Design review of a minibinder against a Bacillaceae spore coat protein

The starting design is a 70-residue minibinder that lays a helix and a strand against the strands of a spore coat protein from Bacillaceae.

Target: MESCDCRATLSATAVPVETLINRFPSSGMITVSARICDVNCSVKNSYISILYGDHQDQNNSFVFKSMLSSLPTCEPVSGGGIGMILTSKGEASGVNFNDNAILSNIHLLHETIIGNAICSILLTANGRTFEVPGCIFCISENNQN

Starting design: SVTVRARVTLLELPQVMEWLSQVAKFEIDPDPAEGGLYDTTIRLSRENAEKLSDSDMEFLASFKDARITR

Predicted structure:
């Protein structure tokens, strides 16, 4: 790949997911929306939102909205497509996950051989951790213009 | 397309996801608001909105301040 387009608009809506909450197994349903710009984009145009509903304890359900995202680290993936890793700071709203939150890892796969996916989510808020260690398959929307 | 705007609690958001995921594809965007509520927008394409039964539409209309537009 001679150039890397470090842009993606990815979403997964209402997907069953296995999670870790404070390192203990849980499960729920998740909606993730991510709009990512490359190194030459303004970080103001990138955002990530997460809606998580926990099946075992609704106090662990939350909404996260990003306010500031890092520039993505982007690498071509063997076989095609782009892998993107970034961090983000924002706010969580929920009983256990609230106030200032740090999305310390999110890994996006855009148009790779396995398709589009959102993987390896790690979020902390209010001294608690939320993790999706695996991948959530998602859809991509080209942001034309 | 169909857009539903409503004020939804954090408990209700997973219920919306569970209900609609069995029927159609949709988008959902909750924005935190006062009182522990979320100003929530749900969008379905015309094709997916046609998959909703009358009872599905009643479910969506049951949320606080629900407004449904086309």
């Amino acid at each position: 790949m001679e150039s890397c387009d470090c842009r993606a608009t990815l979403s997964a809506t209402a997907v069953p997911v296995e999670t870790l909450i404070n390192r203990f197994p849980s499960s729920g349903m998740i909606t993730v929306s991510a709009r990512i710009c490359d190194v030459n984009c303004s970080v103001k145009n990138s955002y990530i939102s997460i809606l998580y509903g926990d099946h075992q304890d609704q106090n662990n359900s939350f909404v996260f909205k990003s306010m500031l995202s890092s520039l993505p680290t982007c690498e071509p993936v063997s076989g095609g497509g782009i892998g993107m890793i970034l961090t983000s700071k924002g706010e969580a709203s929920g009983v256990n996950f609230n106030d200032n939150a740090i999305l310390s890892n999110i890994h996006l796969l855009h148009e790779t051989i396995i398709g589009n996916a959102i993987c390896s989510i790690l979020l902390t808020a209010n001294g608690r951790t939320f993790e999706v260690p695996g991948c959530i398959f998602c859809i991509s929307e080209n942001n034309q213009n | 397309s169909v857009t539903v705007r409503a004020r939804v609690t954090l408990l209700e958001l997973p219920q919306v996801m569970e209900w609609l995921s069995q029927v159609a594809k949709f988008e959902i965007d909750p924005d935190p608001a006062e009182g522990g509520l979320y100003d929530t927008t749900i969008r379905l394409s015309r094709e997916n909105a046609e998959k909703l039964s009358d009872s599905d539409m009643e479910f969506l209309a049951s949320f606080k301040d629900a407004r449904i537009t086309r």

Along the binder's first helix, Leu10 rests on target Ser61 and Phe62, Leu13 and Met17 share target Leu51, and Pro14 sits on target Gly53. The stretch from binder Phe26 to Pro32 makes backbone hydrogen bonds to target Thr13 and Lys65, while binder Tyr38 meets target Val63 and Ser93. All structures and changes in binding here are computed, not measured. Each step mutates the template, the best binder so far.

The first step, Thr41→Val, is predicted to be strongly deleterious. Binder Thr41, in the third strand, has no lasting contact with the target, yet the mutant cannot be placed reliably. The contacts do not explain this.

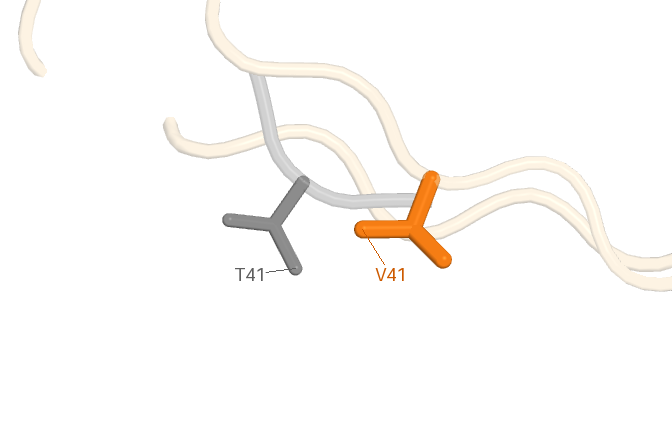
Thr41→Val, with the old side chain gray and the new one orange; target residues, blue in close-ups, are too distant to appear here. In every panel, a dashed line is a polar contact in that particular model; the description keeps to bonds found in a majority of the models.

With Leu13→Met, predicted affinity decreases sharply. The leucine lies against target Leu51, whereas the methionine variant has no well-defined binding mode. A longer, more flexible chain may fit this spot poorly despite being hydrophobic.

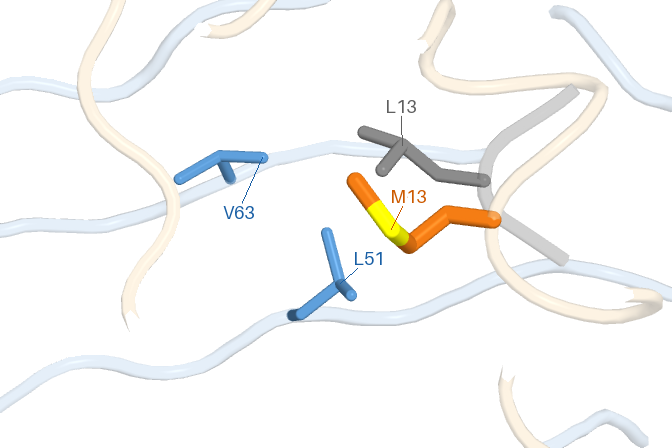
Leu13→Met beside target Leu51 and Val63.

Asp31→Val is predicted to be highly deleterious. This second-strand aspartate only grazes target Lys65, but with valine the binder's placement becomes uncertain. A negative charge near the lysine may matter even without close contact.

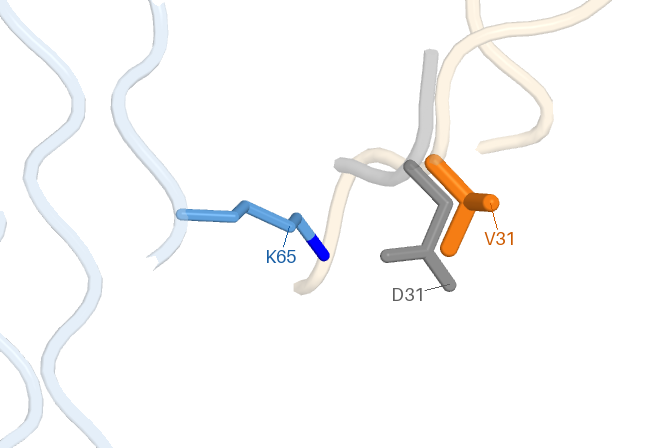
Asp31→Val near target Lys65.

Leu13→Ile brings a large decrease in predicted affinity. Isoleucine only brushes target Leu51 and Val63, and binder Ile28 loses contact with target Thr31. Since the two side chains are isomers, the position seems to depend on leucine's particular shape.

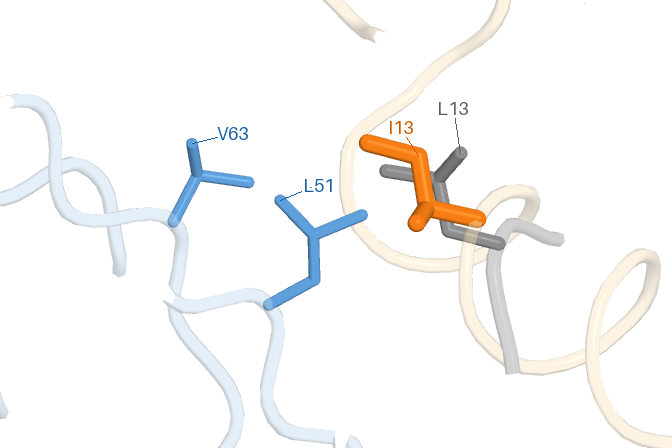
Leu13→Ile with target Leu51 and Val63.

Leu10→His + Phe26→Ser + Ile28→Leu + Pro30→Gln is predicted to be strongly deleterious. In the template, Phe26 covers target Thr13 and Ala14, and Ile28 and Pro30 both meet target Leu51. The mutant has no dependable bound arrangement. Making three nonpolar contact residues polar is a plausible cause, though no one mutation can be blamed.

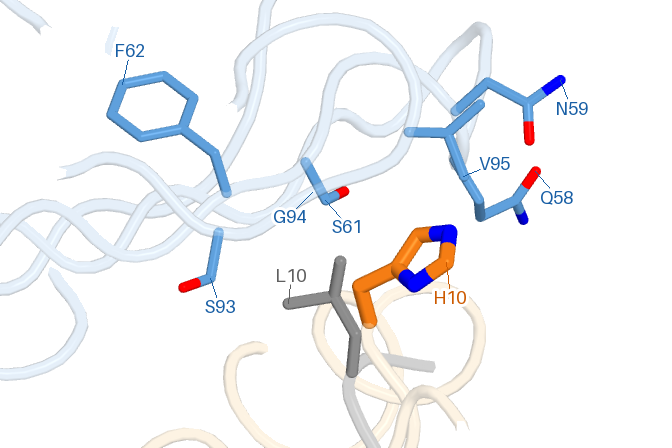
Leu10→His among target Gln58, Ser61, Phe62 and Ser93.

Predicted affinity falls steeply with Leu10→Gly. The side chain that covered target Ser61 and Phe62 is gone, and no convincing complex emerges. Lost packing is a likely reason, and glycine may also loosen the helix.

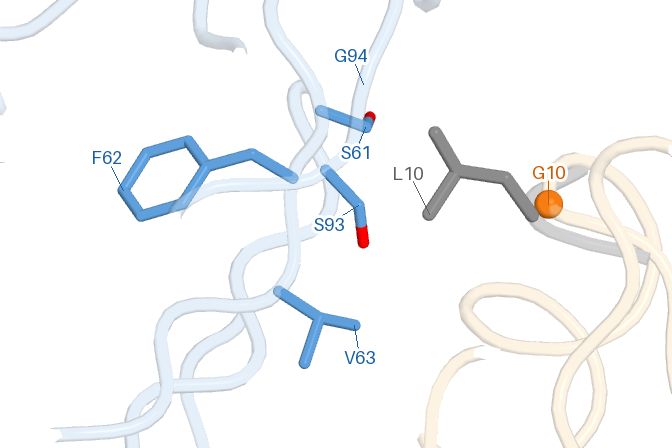
Leu10→Gly, overlaid on the template's pose, with target Ser61, Phe62 and Val63.

Met17→Gln is predicted to be very deleterious. Methionine spans target Ala14, Met29 and Leu51, while the glutamine variant finds no clear seat. The two are similar in length, so the polar amide probably suits this hydrophobic patch badly.

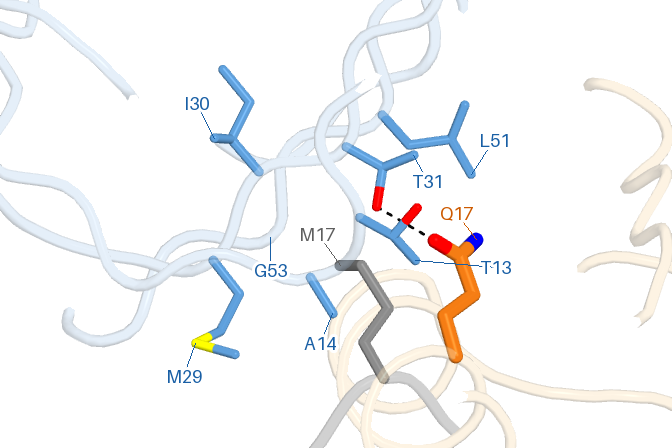
Met17→Gln facing target Ala14, Met29 and Leu51.

With Pro14→Tyr, predicted affinity increases greatly. Proline touched only target Gly53; tyrosine keeps that contact and both leans on and hydrogen-bonds to target His55. The added reach probably helps, as may removing a proline from a helix. This variant replaces the starting design as the template.

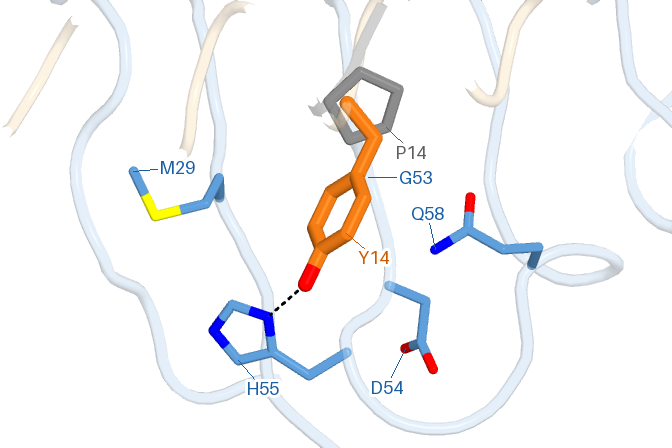
Pro14→Tyr with target Gly53, Asp54 and His55.

Leu10→Tyr + Met17→Gln + Glu27→His + Asp31→Glu is predicted to be highly deleterious. In the new template, Asp31 forms a salt bridge with target Lys65. Glutamate keeps the charge, but the complex is too uncertain to show whether the bridge survives. Met17→Gln, already damaging alone, could account for the result.

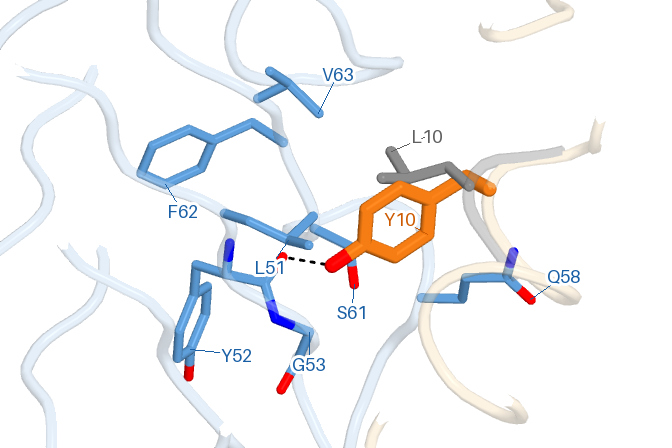
Leu10→Tyr near target Leu51, Ser61 and Phe62.

For Leu11→Glu + Met17→Ile + Asp31→Arg + Tyr38→Phe, predicted affinity decreases sharply. Binder Arg31 puts a positive charge beside target Lys65 in place of the salt bridge. Binder Ile17 and Leu13 no longer engage target Leu51, Glu11 hardly reaches target Gln58, and Phe38 cannot hydrogen-bond to target Ser93. Binder Tyr14 also trades target His55 for Leu51 and Tyr52. Repulsion and disturbed packing may both contribute.

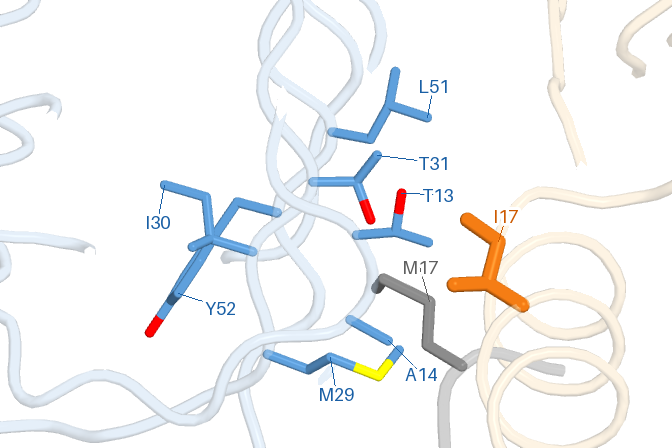
Met17→Ile with target Ala14, Met29 and Leu51.

Leu10→Ile + Tyr14→His + Glu18→Arg + Lys64→Pro is predicted to be strongly deleterious. The binder shifts: His14 leaves target His55 to hydrogen-bond with target Thr31 and Leu51, and Arg18 bonds to the backbone of target Ala14. Meanwhile binder Ile10, Leu13 and Met17 lose target Phe62, Leu51 and Ala14, respectively, and binder position 64 stays off the interface. The new polar contacts apparently do not repay the lost hydrophobic fit.

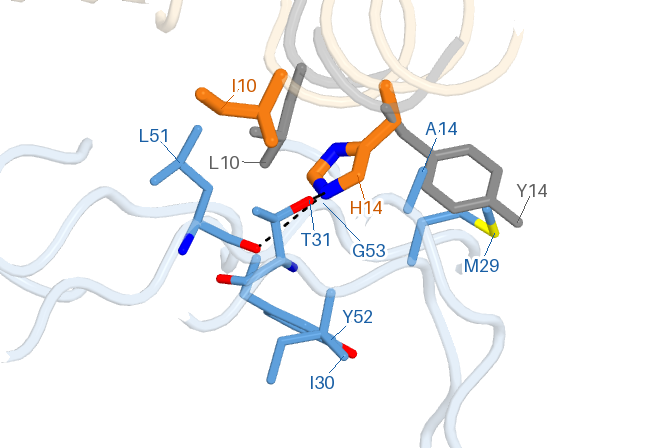
Tyr14→His and Leu10→Ile, with the old binder overlaid on the new pose, near target Met29, Thr31, Leu51 and Tyr52.

Ser1→Met + Leu11→Lys + Tyr14→Asn + Tyr38→Phe is predicted to be neutral. Binder Asn14 stays on target Gly53 and hydrogen-bonds to target Gln58 and Ser61 instead of His55, perhaps an equivalent anchor. Binder Lys11 still lies against target Gln58, and Met1 makes no lasting contact. Binder Phe38 keeps its packing without the hydrogen bonds to target Ser93, suggesting these are dispensable unless another mutation compensates. The template is unchanged.

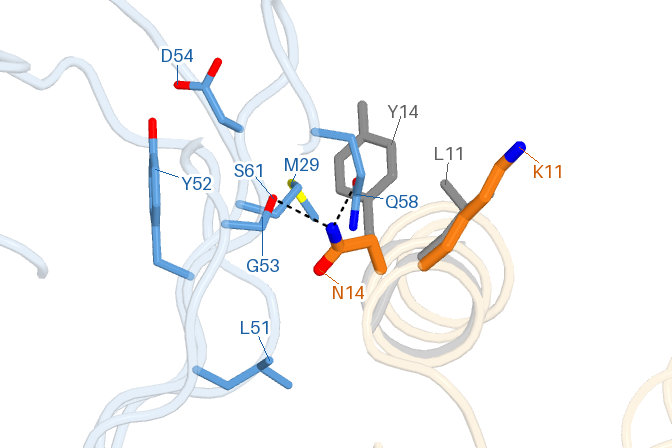
Tyr14→Asn and Leu11→Lys with target Gly53, Gln58 and Ser61.

Val8→Leu + Glu18→Met + Trp19→Arg + Phe59→Trp is predicted to be beneficial. Where the template's Glu18 only skimmed target Met29 and His55, methionine settles against both, extending the helix's nonpolar face. The other three positions have no persistent target contact before or after. Met18 is the likeliest contributor, but the others could act through the binder's fold. All four pass into the template.

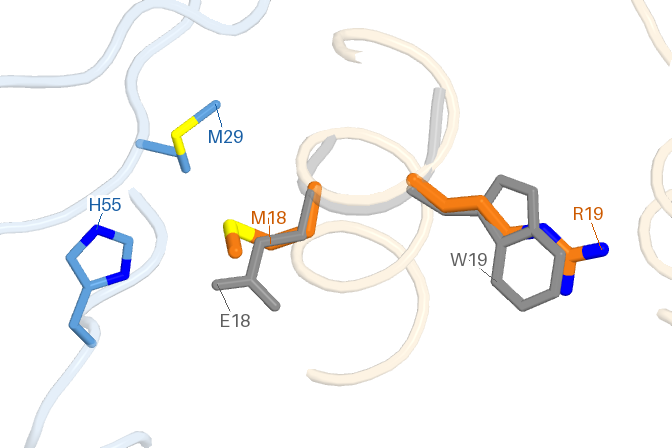
Glu18→Met and Trp19→Arg with target Met29 and His55.

Leu10→Ala + Leu13→Ala + Glu27→Leu + Pro30→Val causes a large drop in predicted affinity. Binder Ala10 loses target Ser61 and Phe62, and Ala13 scarcely reaches target Leu51. Binder Val30 preserves proline's contacts and Leu27 remains peripheral, so the shortened leucines are the main suspects, although binder Met17, Pro32 and Tyr38 also lose interactions.

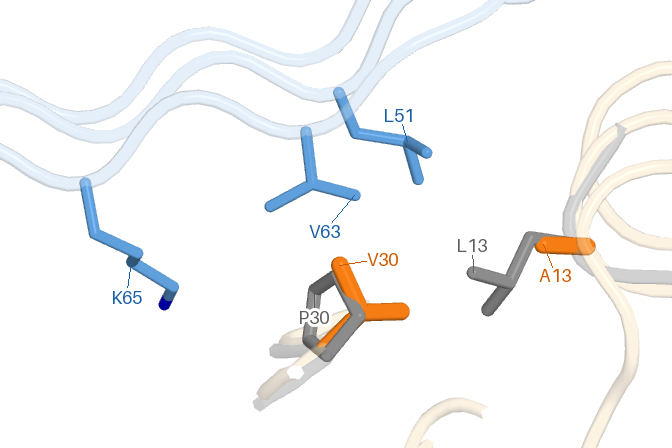
Pro30→Val and Leu13→Ala with target Leu51, Val63 and Lys65.

With Met18→Ser + Ser21→Leu + Glu27→Gln + Pro32→Tyr, predicted affinity decreases. Binder Leu21 gains contact with target Ala14, Pro16 and Met29, but Ser18 gives up most of methionine's packing, and Tyr32 keeps target Ser93 while losing Lys65. Binder Gln27 stays marginal. This fits a useful role for Met18 without isolating it.

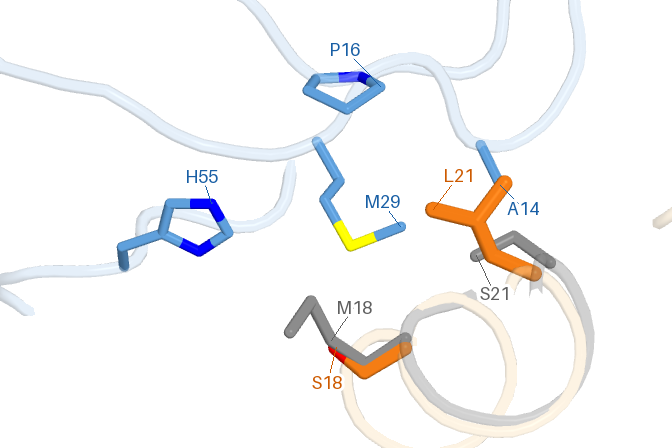
Ser21→Leu and Met18→Ser near target Ala14, Pro16, Met29 and His55.

Ile28→Pro is predicted to be severely deleterious. Isoleucine lies across target Thr31 and Leu51, and with proline the binder has no reliable position. Lacking a backbone amide hydrogen, proline probably distorts the second strand as well as removing packing.

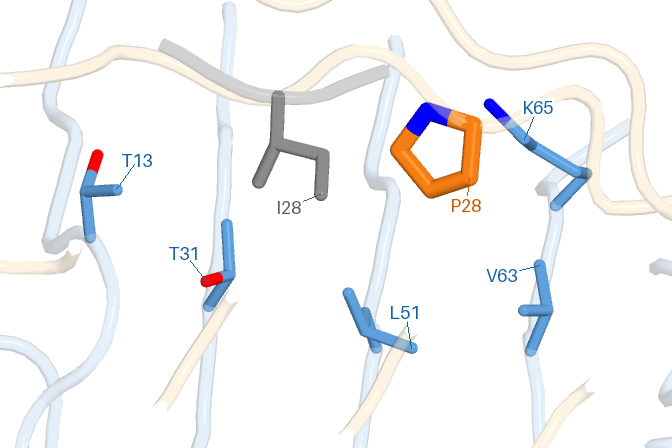
Ile28→Pro, overlaid on the template's pose, with target Thr13, Thr31 and Leu51.

The best design carries Val8→Leu + Pro14→Tyr + Glu18→Met + Trp19→Arg + Phe59→Trp. Its predicted binding is far better than the starting design's, and its interface is modelled with confidence.

Final design: SVTVRARLTLLELYQVMMRLSQVAKFEIDPDPAEGGLYDTTIRLSRENAEKLSDSDMEWLASFKDARITR

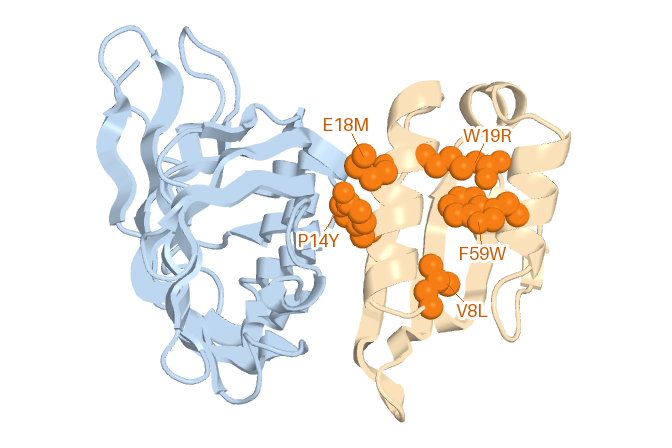
The whole final complex, with the target pale blue, the binder pale orange and side chains that differ from the start as orange spheres.

The predictions favor a binder that closely covers target Ala14, Met29, Leu51, Phe62 and Val63 with nonpolar side chains. Here that means leucine at binder positions 10 and 13, methionine at 17 and isoleucine at 28, with Phe26 and Pro30 adding packing and backbone hydrogen bonds. At binder position 14 they favor a side chain that hydrogen-bonds around target His55 to Ser61: tyrosine has the clearest support, and asparagine may serve. Methionine at binder position 18 probably helps, aspartates at 29 and 31 complement target Lys65, and the ring at binder position 38 may not need its hydroxyl.

They disfavor shrinking or reshaping the binder's two key leucines, a polar residue at 17, proline at 28, and a nonpolar or positive residue at 31. Binder Thr41 is also best kept, although it lies outside the interface.